User: The target is an SCP2 domain-containing protein from Betaproteobacteria.

Target sequence: MALPSTLDELFAGMPARLQADKAAGVVSRFHFKLSGEPGGEWTVALDKGQCQVEKGLTGEAKCVVEASGADYLAIERGELRPEVAFMQGKIKLSNLPEMMTLMQAFSRPA

Starting antibody Fv, numbered sequentially along each chain: VH: QITLKESGPTLVKPTQTLTLTCTFSGFSLSTPGVIVSWIRQPPGKALEWLASINGNDLKFNNPSLKSRLTVTKDTSKNQVVLTMTNMDPVDTATYYCARSIRKYDYFAGLDIWGQGTLVTVSS VL: DIQMTQSPSSLSTSVGDRVTITCRASQDISDSLAWYQQKPGKAPKLLIYAADHLQSGVASRFSGSGSGTDFTFTISSLQPEDVATYFCQQYSWFPLTFGQGTKLEIK

Backbone model:
Amino acid sequence: MALPSTLDELFAGMPARLQADKAAGVVSRFHFKLSGEPGGEWTVALDKGQCQVEKGLTGEAKCVVEASGADYLAIERGELRPEVAFMQGKIKLSNLPEMMTLMQAFSRPA
Amino acid sequence: QITLKESGPTLVKPTQTLTLTCTFSGFSLSTPGVIVSWIRQPPGKALEWLASINGNDLKFNNPSLKSRLTVTKDTSKNQVVLTMTNMDPVDTATYYCARSIRKYDYFAGLDIWGQGTLVTVSS
Amino acid sequence: DIQMTQSPSSLSTSVGDRVTITCRASQDISDSLAWYQQKPGKAPKLLIYAADHLQSGVASRFSGSGSGTDFTFTISSLQPEDVATYFCQQYSWFPLTFGQGTKLEIK
């Protein structure tokens, strides 16, 4: 299984990584504001075991995730532990418990 | 009935390490969306969040305390343990553990708290 | 860190009066805000979460409103058992932070 090397690959692969049993009953929306190079803006929507991902910021998010694109990609590639990134201020969240729910709902790319 | 209870020493000397155990019943960390947190309150002062942990061992510590904090869990014993090194008189506070849970579409805040334990740091 | 500023710091009013307490966040926290009641010697009790959601088992005289940076907590008709310190807490941005509290008393 190849780890994503770009943000486009990371987000395009998210729907396939959804663990339906852990996302049952979850309705949520996330905005990712990823700065720098790589960078971009993405929306991830969860609706009771379904996941939709689109480029850009749409709808009202329950959680906004701010990080550099490089740091976020490193987290998802398993190269930077999420708790270390939070301790170092490399990722900011508008709803920490909601982000913890997201991280439980998706299998890791690796 | 959902309960949490803090246990550990109530008096420590400066530079010592504090270890507190949160023992809870009526819920499990293995349930998705459950988070256990440590919060302290110095006498007459505001509450301060210390650390949070979930059943997937995802954990967060207050960076203002740097590397002084360690939080661990034992899901089979319904326990969460806080370790805080190099205690100082300014760390005198009531220490609480508390639960939060995701209710359907919402995080429900810290909905159940332990009774708290006063830890005094003095020589 | 997000600073949470409550107003007023203390309040004295009569049974049956409407009580309003405000909480201001130093930056946008959307609706990730909770309100707690704390009586002397006791742990806090959750009253409101997500800015305006009443916690189960909490009396309907308690309510919350607001979004972004400005939030309001209301007791529609003060009861004697409502004497306590009230505080807000944001759970939007790391680290989680609490307001300093509003001490509520009855005349």
């Amino acid at each position: 299984m190849a780890l994503p090397s770009t943000l486009d690959e990371l987000f395009a692969g998210m729907p396939a990584r959804l663990q339906a049993d852990k996302a049952a009953g979850v309705v949520s929306r996330f905005h990712f504001k990823l700065s720098g190079e790589p960078g971009g803006e993405w929306t991830v929507a969860l609706d009771k075991g379904q996941c939709q991902v689109e480029k850009g910021l749409t709808g009202e998010a329950k959680c906004v995730v701010e990080a550099s694109g490089a740091d976020y990609l490193a987290i998802e590639r398993g190269e930077l532990r999420p708790e270390v990134a939070f301790m170092q201020g490399k990722i900011k969240l508008s709803n920490l418990p909601e982000m913890m729910t997201l991280m439980q709902a998706f299998s890791r790319p690796a | 009935q959902i309960t949490l209870k803090e246990s550990g020493p109530t008096l420590v000397k400066p530079t010592q390490t504090l270890t507190l155990t949160c023992t809870f019943s009526g819920f499990s960390l293995s349930t998705p969306g459950v988070i256990v947190s440590w919060i302290r309150q110095p006498p007459g002062k505001a509450l301060e969040w210390l650390a949070s942990i979930n059943g997937n061992d995802l954990k967060f510590n207050n960076p203002s305390l740097k590397s002084r904090l360690t939080v661990t869990k034992d899901t089979s014993k319904n326990q969460v343990v806080l370790t805080m090194t190099n205690m100082d008189p300014v760390d005198t506070a009531t220490y609480y553990c508390a639960r939060s849970i995701r209710k359907y579409d919402y995080f429900a805040g810290l909905d159940i708290w332990g009774q708290g334990t006063l830890v005094t740091v003095s020589s | 860190d997000i600073q949470m500023t409550q107003s007023p710091s203390s309040l004295s009013t009569s049974v049956g009066d409407r009580v309003t307490i405000t909480c201001r966040a130093s930056q946008d926290i959307s609706d990730s805000l909770a309100w707690y009641q704390q009586k002397p010697g006791k742990a806090p009790k959750l009253l409101i979460y997500a800015a305006d959601h009443l916690q189960s088992g909490v009396a309907s005289r308690f309510s919350g409103s607001g979004s972004g940076t400005d939030f309001t907590f209301t007791i529609s008709s003060l009861q004697p058992e409502d004497v306590a310190t009230y505080f807000c807490q944001q759970y939007s941005w790391f680290p989680l932070t609490f307001g300093q509290g509003t001490k509520l008393e009855i005349k």

Advisor: All structures and binding changes discussed here are computed predictions, not laboratory measurements.

User: What does phenylalanine in place of VL Leu96 do?

Advisor: Predicted binding is improved. The leucine only grazes the target's own Leu96, whereas phenylalanine rests against it, suggesting that the larger ring fills a hydrophobic gap. VL Tyr91 loses contact with target Pro97, and VL Trp93 with target Ser94. This design becomes the baseline.

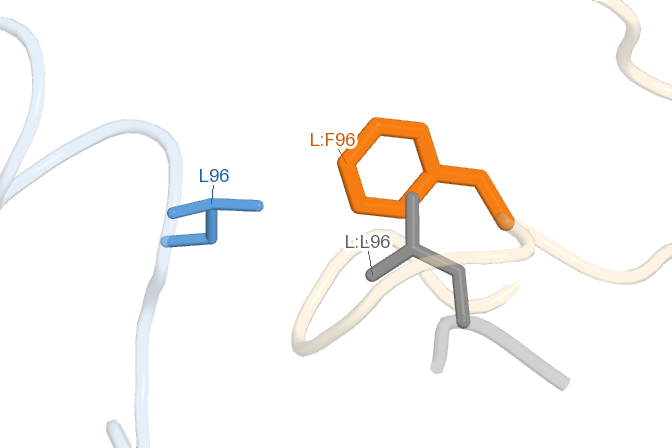
Phenylalanine in place of VL Leu96 beside target Leu96, with the old side chain gray, the new one orange and the target blue. The close-ups each come from a single predicted structure, whose polar contacts are dashed; a bond that most other predictions lack is treated as absent in the text.

User: And valine in place of VL Trp93?

Advisor: Predicted binding is essentially unchanged, so tryptophan stays. Its ring lies against target Phe86, Leu93 and Leu96, while valine meets only target Ser94. The contacts do not explain why that loss is tolerated.

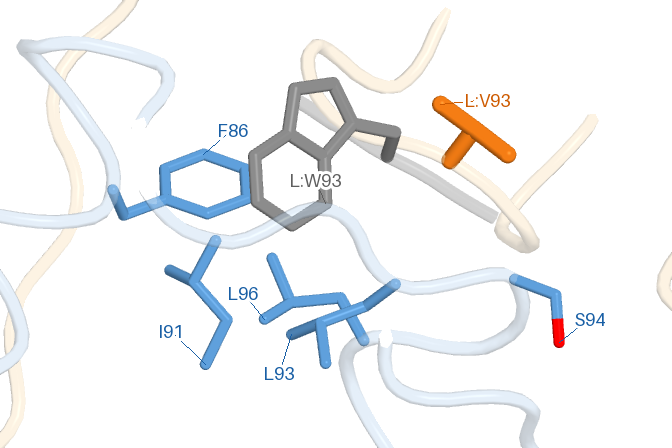
Valine in place of VL Trp93, with target Phe86, Leu93, Ser94 and Leu96.

User: What about tyrosine in place of VH Leu29 with glutamine in place of VH Thr31?

Advisor: The pair leaves predicted binding about the same, and neither is kept. Both original residues merely brush target Gln104. Tyrosine does likewise, glutamine finds no lasting contact, and VH Pro32 loses touch with target Lys22.

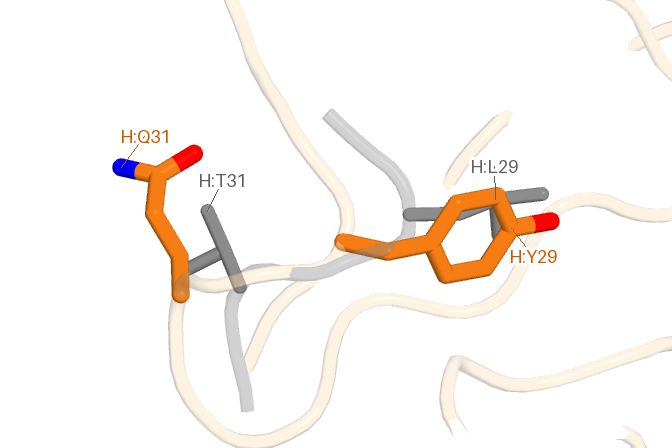
Tyrosine in place of VH Leu29 and glutamine in place of VH Thr31, with no target residue near enough to show.

User: How does isoleucine in place of VH Asn54 fare?

Advisor: It is predicted to weaken binding greatly and is dropped. Asparagine sits against target Met100, but with isoleucine the complex cannot be modelled reliably. The branched, nonpolar side chain may fit poorly or disturb CDR-H2.

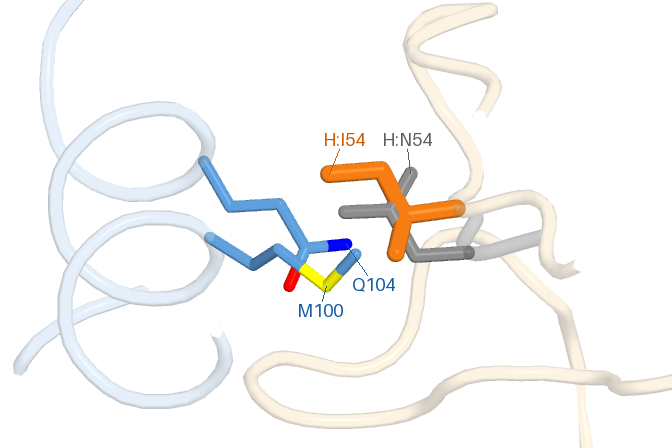
Isoleucine in place of VH Asn54, with target Met100 and Gln104.

User: What follows from arginine in place of VH Tyr106 plus asparagine in place of VL Ser32?

Advisor: Together they are predicted to strengthen binding, and both join the baseline. Serine hardly reaches target Asn95, whereas the longer asparagine hydrogen-bonds to it. Tyrosine skims target Lys62, and arginine puts a like charge near that lysine, while VH Arg102 is no longer close to it. The hydrogen bond may help, but neither edit can be credited alone.

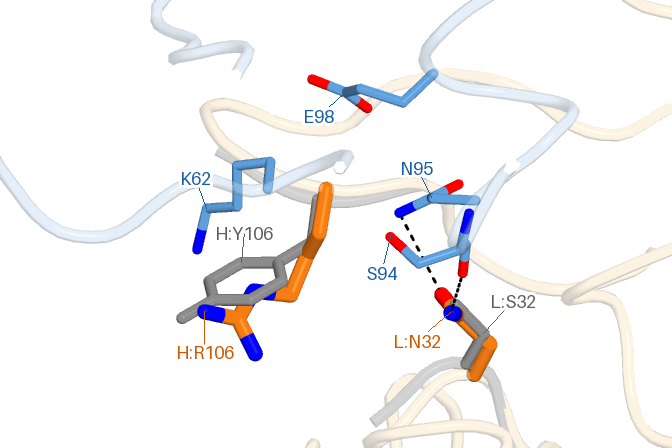
Arginine in place of VH Tyr106 and asparagine in place of VL Ser32, with target Lys62, Ser94, Asn95 and Glu98.

User: And leucine in place of VH Asn56?

Advisor: Predicted binding holds steady, so the baseline stands. Leucine keeps asparagine's contact with target Gln104 and adds target Met103, while VH Leu58 reaches target Phe86. The extra hydrophobic contact brings no evident benefit.

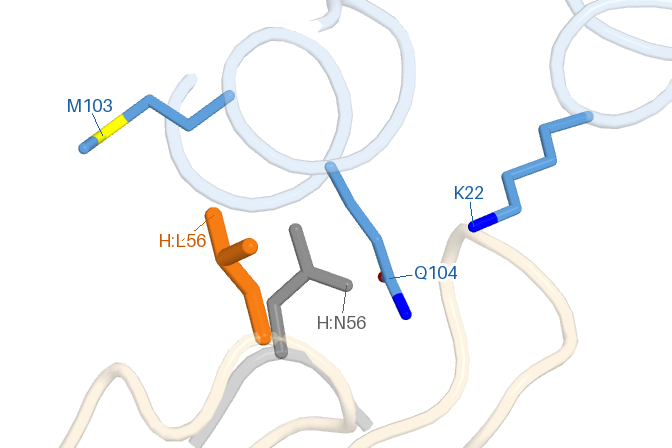
Leucine in place of VH Asn56, with target Lys22, Met103 and Gln104.

User: What happens with lysine in place of VH Phe60?

Advisor: Predicted binding is sharply reduced, and phenylalanine stays. The ring nestles against target Phe86, Leu96 and Met100, whereas the lysine design has no dependable binding arrangement. Burying a charge in this hydrophobic patch is probably costly.

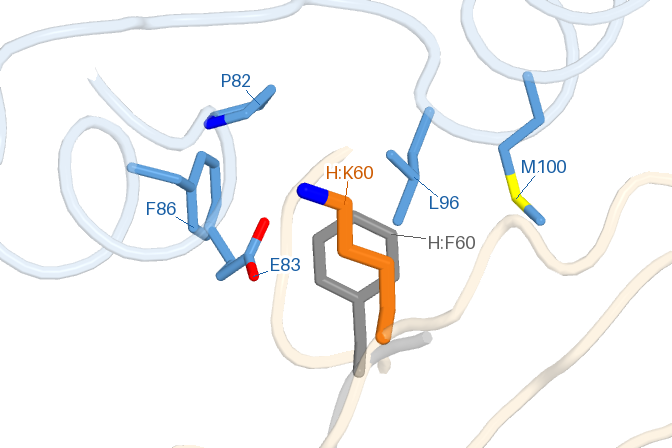
Lysine in place of VH Phe60, with target Glu83, Phe86, Leu96 and Met100.

User: How about phenylalanine in place of VH Ile35?

Advisor: This edit is predicted to weaken binding substantially and is set aside. Isoleucine touches target Pro97 and Met100. Phenylalanine retains only the methionine, which VH Asn54 no longer contacts. The ring may be too bulky to let its neighbours settle.

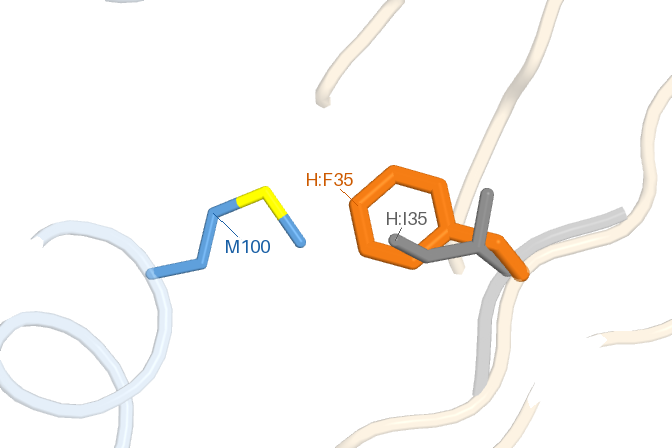
Phenylalanine in place of VH Ile35 near target Met100, with the old binder overlaid on the new pose.

User: What about histidine in place of VH Asn56 with tryptophan in place of VH Asp105?

Advisor: Predicted binding is greatly reduced, so neither carries forward. In the baseline, asparagine meets target Gln104 and aspartate forms a salt bridge with target Lys62. The edited antibody cannot be placed with confidence. Trading that charge pair for a bulky ring is a plausible cause, though histidine may contribute.

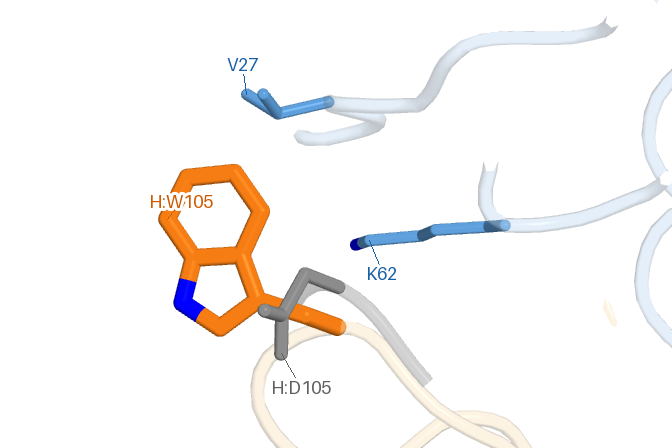
Tryptophan in place of VH Asp105, with target Val27 and Lys62.

User: And tyrosine in place of VL Ser92?

Advisor: Predicted binding falls steeply, and serine is retained. Serine hydrogen-bonds to the backbone of target Ser94, and its own backbone bonds to that of target Leu96. Tyrosine instead leans on target Ser94 and Asn95, with the backbone bond shifting to the latter. VL Trp93 also loses target Phe86. A small side chain seems to keep this loop aligned.

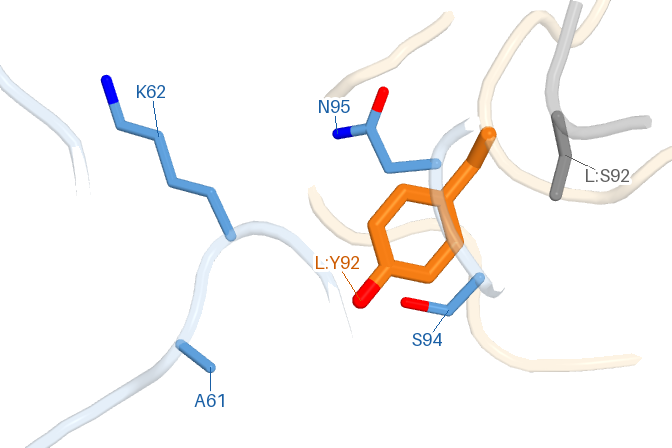
Tyrosine in place of VL Ser92, with target Lys62, Ser94 and Asn95.

User: What does tyrosine in place of VH Phe60 do?

Advisor: It is predicted to weaken binding markedly and is not kept. Both rings contact target Phe86, Leu96 and Met100, but with tyrosine, VL Trp93 trades target Phe86 and Leu96 for Ser94. As with lysine, a polar group may suit this patch poorly, even a single hydroxyl.

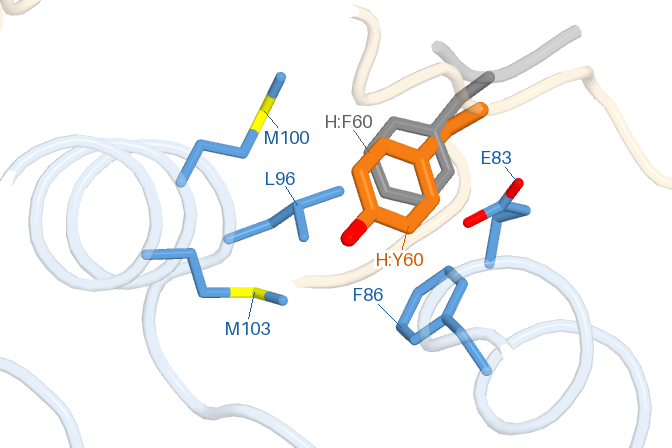
Tyrosine in place of VH Phe60, with target Phe86, Leu96 and Met100.

User: How do asparagine in place of VH Leu29 and leucine in place of VH Ile35 fare together?

Advisor: Predicted binding is much reduced, and the baseline stands. Originally VH Leu29 only grazes target Gln104, while VH Ile35 rests on target Pro97 and Met100. No trustworthy pose emerges after the edits. Altered branching at position 35 or lost hydrophobic support for CDR-H1 at position 29 could be responsible.

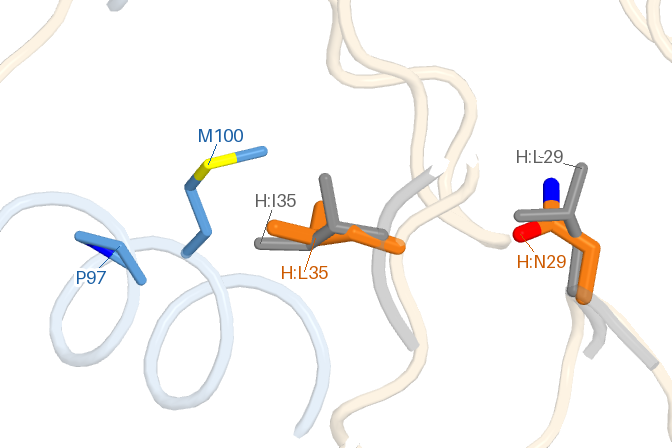
Asparagine in place of VH Leu29 and leucine in place of VH Ile35, with target Pro97 and Met100.

User: What about isoleucine in place of VH Pro32?

Advisor: Predicted binding is improved, and this design becomes the baseline. Proline contacts only target Lys22. Isoleucine keeps that contact and adds target Ala23, Val26, Thr101, Gln104 and Ala105, apparently filling a partly hydrophobic niche between a loop and a helix.

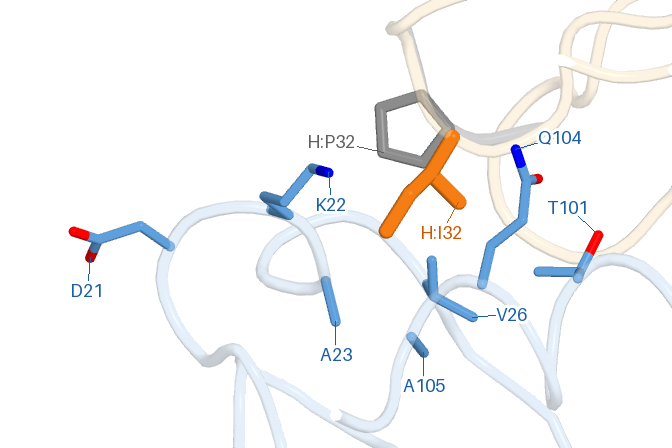
Isoleucine in place of VH Pro32, with target Lys22, Ala23, Val26, Thr101, Gln104 and Ala105.

User: And glutamine in place of VL Asn32?

Advisor: There is little change in predicted binding, so asparagine remains. In the current baseline it only skims target Ser94 and Asn95. Glutamine presses against target Asn95 and hydrogen-bonds to it, which suggests that this bond alone adds little.

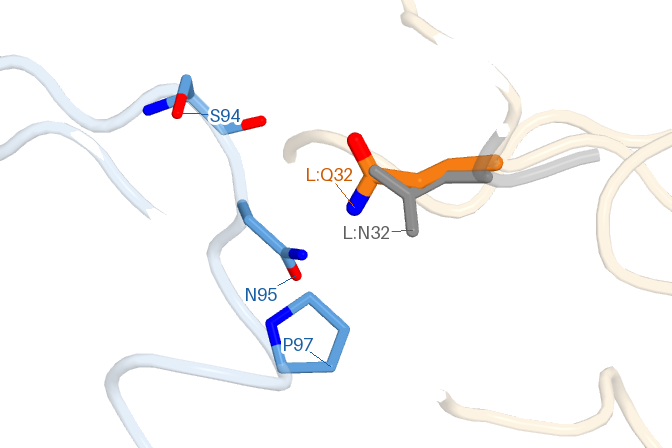
Glutamine in place of VL Asn32, with target Ser94, Asn95 and Pro97.

User: What happens with glutamine in place of VH Gly33 plus leucine in place of VH Asp105?

Advisor: The pair is predicted to weaken binding severely and is dropped. Glycine's backbone hydrogen bond to target Gln104 disappears, with glutamine making only glancing contact. Leucine still touches target Val27, but a backbone hydrogen bond replaces aspartate's salt bridge to target Lys62. VH Arg102 also loses target Thr101. Either edit could account for the decline.

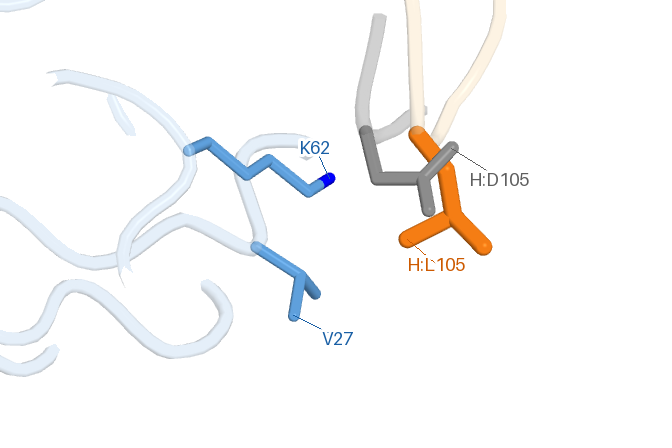
Leucine in place of VH Asp105, with target Val27 and Lys62.

User: Which design ranks highest overall?

Advisor: The one carrying VH Ile32, VH Arg106, VL Asn32 and VL Phe96, whose predicted binding is greatly improved over the start.

Its sequence: VH: QITLKESGPTLVKPTQTLTLTCTFSGFSLSTIGVIVSWIRQPPGKALEWLASINGNDLKFNNPSLKSRLTVTKDTSKNQVVLTMTNMDPVDTATYYCARSIRKYDRFAGLDIWGQGTLVTVSS VL: DIQMTQSPSSLSTSVGDRVTITCRASQDISDNLAWYQQKPGKAPKLLIYAADHLQSGVASRFSGSGSGTDFTFTISSLQPEDVATYFCQQYSWFPFTFGQGTKLEIK

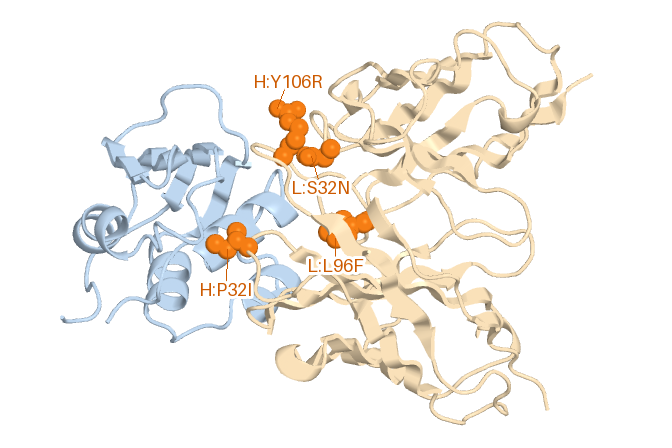
The whole final complex, with the target pale blue, the binder pale orange and side chains that differ from the start as orange spheres.

User: What does this target want from a binder?

Advisor: The predictions favor closely fitted nonpolar side chains over target Phe86, Leu96 and Met100: phenylalanine at VH 60 and VL 96, and isoleucine at VH 35. They also favor isoleucine at VH 32, between target Val26 and the helix bearing Ala105.

Compact polar residues are preferred alongside, namely asparagine at VH 54 and serine at VL 92. VH Gly33, bonded to target Gln104, and VH Asp105, paired with target Lys62, look worth keeping, as do VH Arg106 and VL Asn32, although that evidence comes from paired edits. VH Arg102 forms a modelled salt bridge with target Glu98, but no edit tests it.

The predictions argue against a charge or hydroxyl at VH 60, large rings at VH 35 or VL 92, and isoleucine at VH 54. VH 56, VL 32 and VL 93 allow some latitude, and extra contact alone does not ensure stronger predicted binding.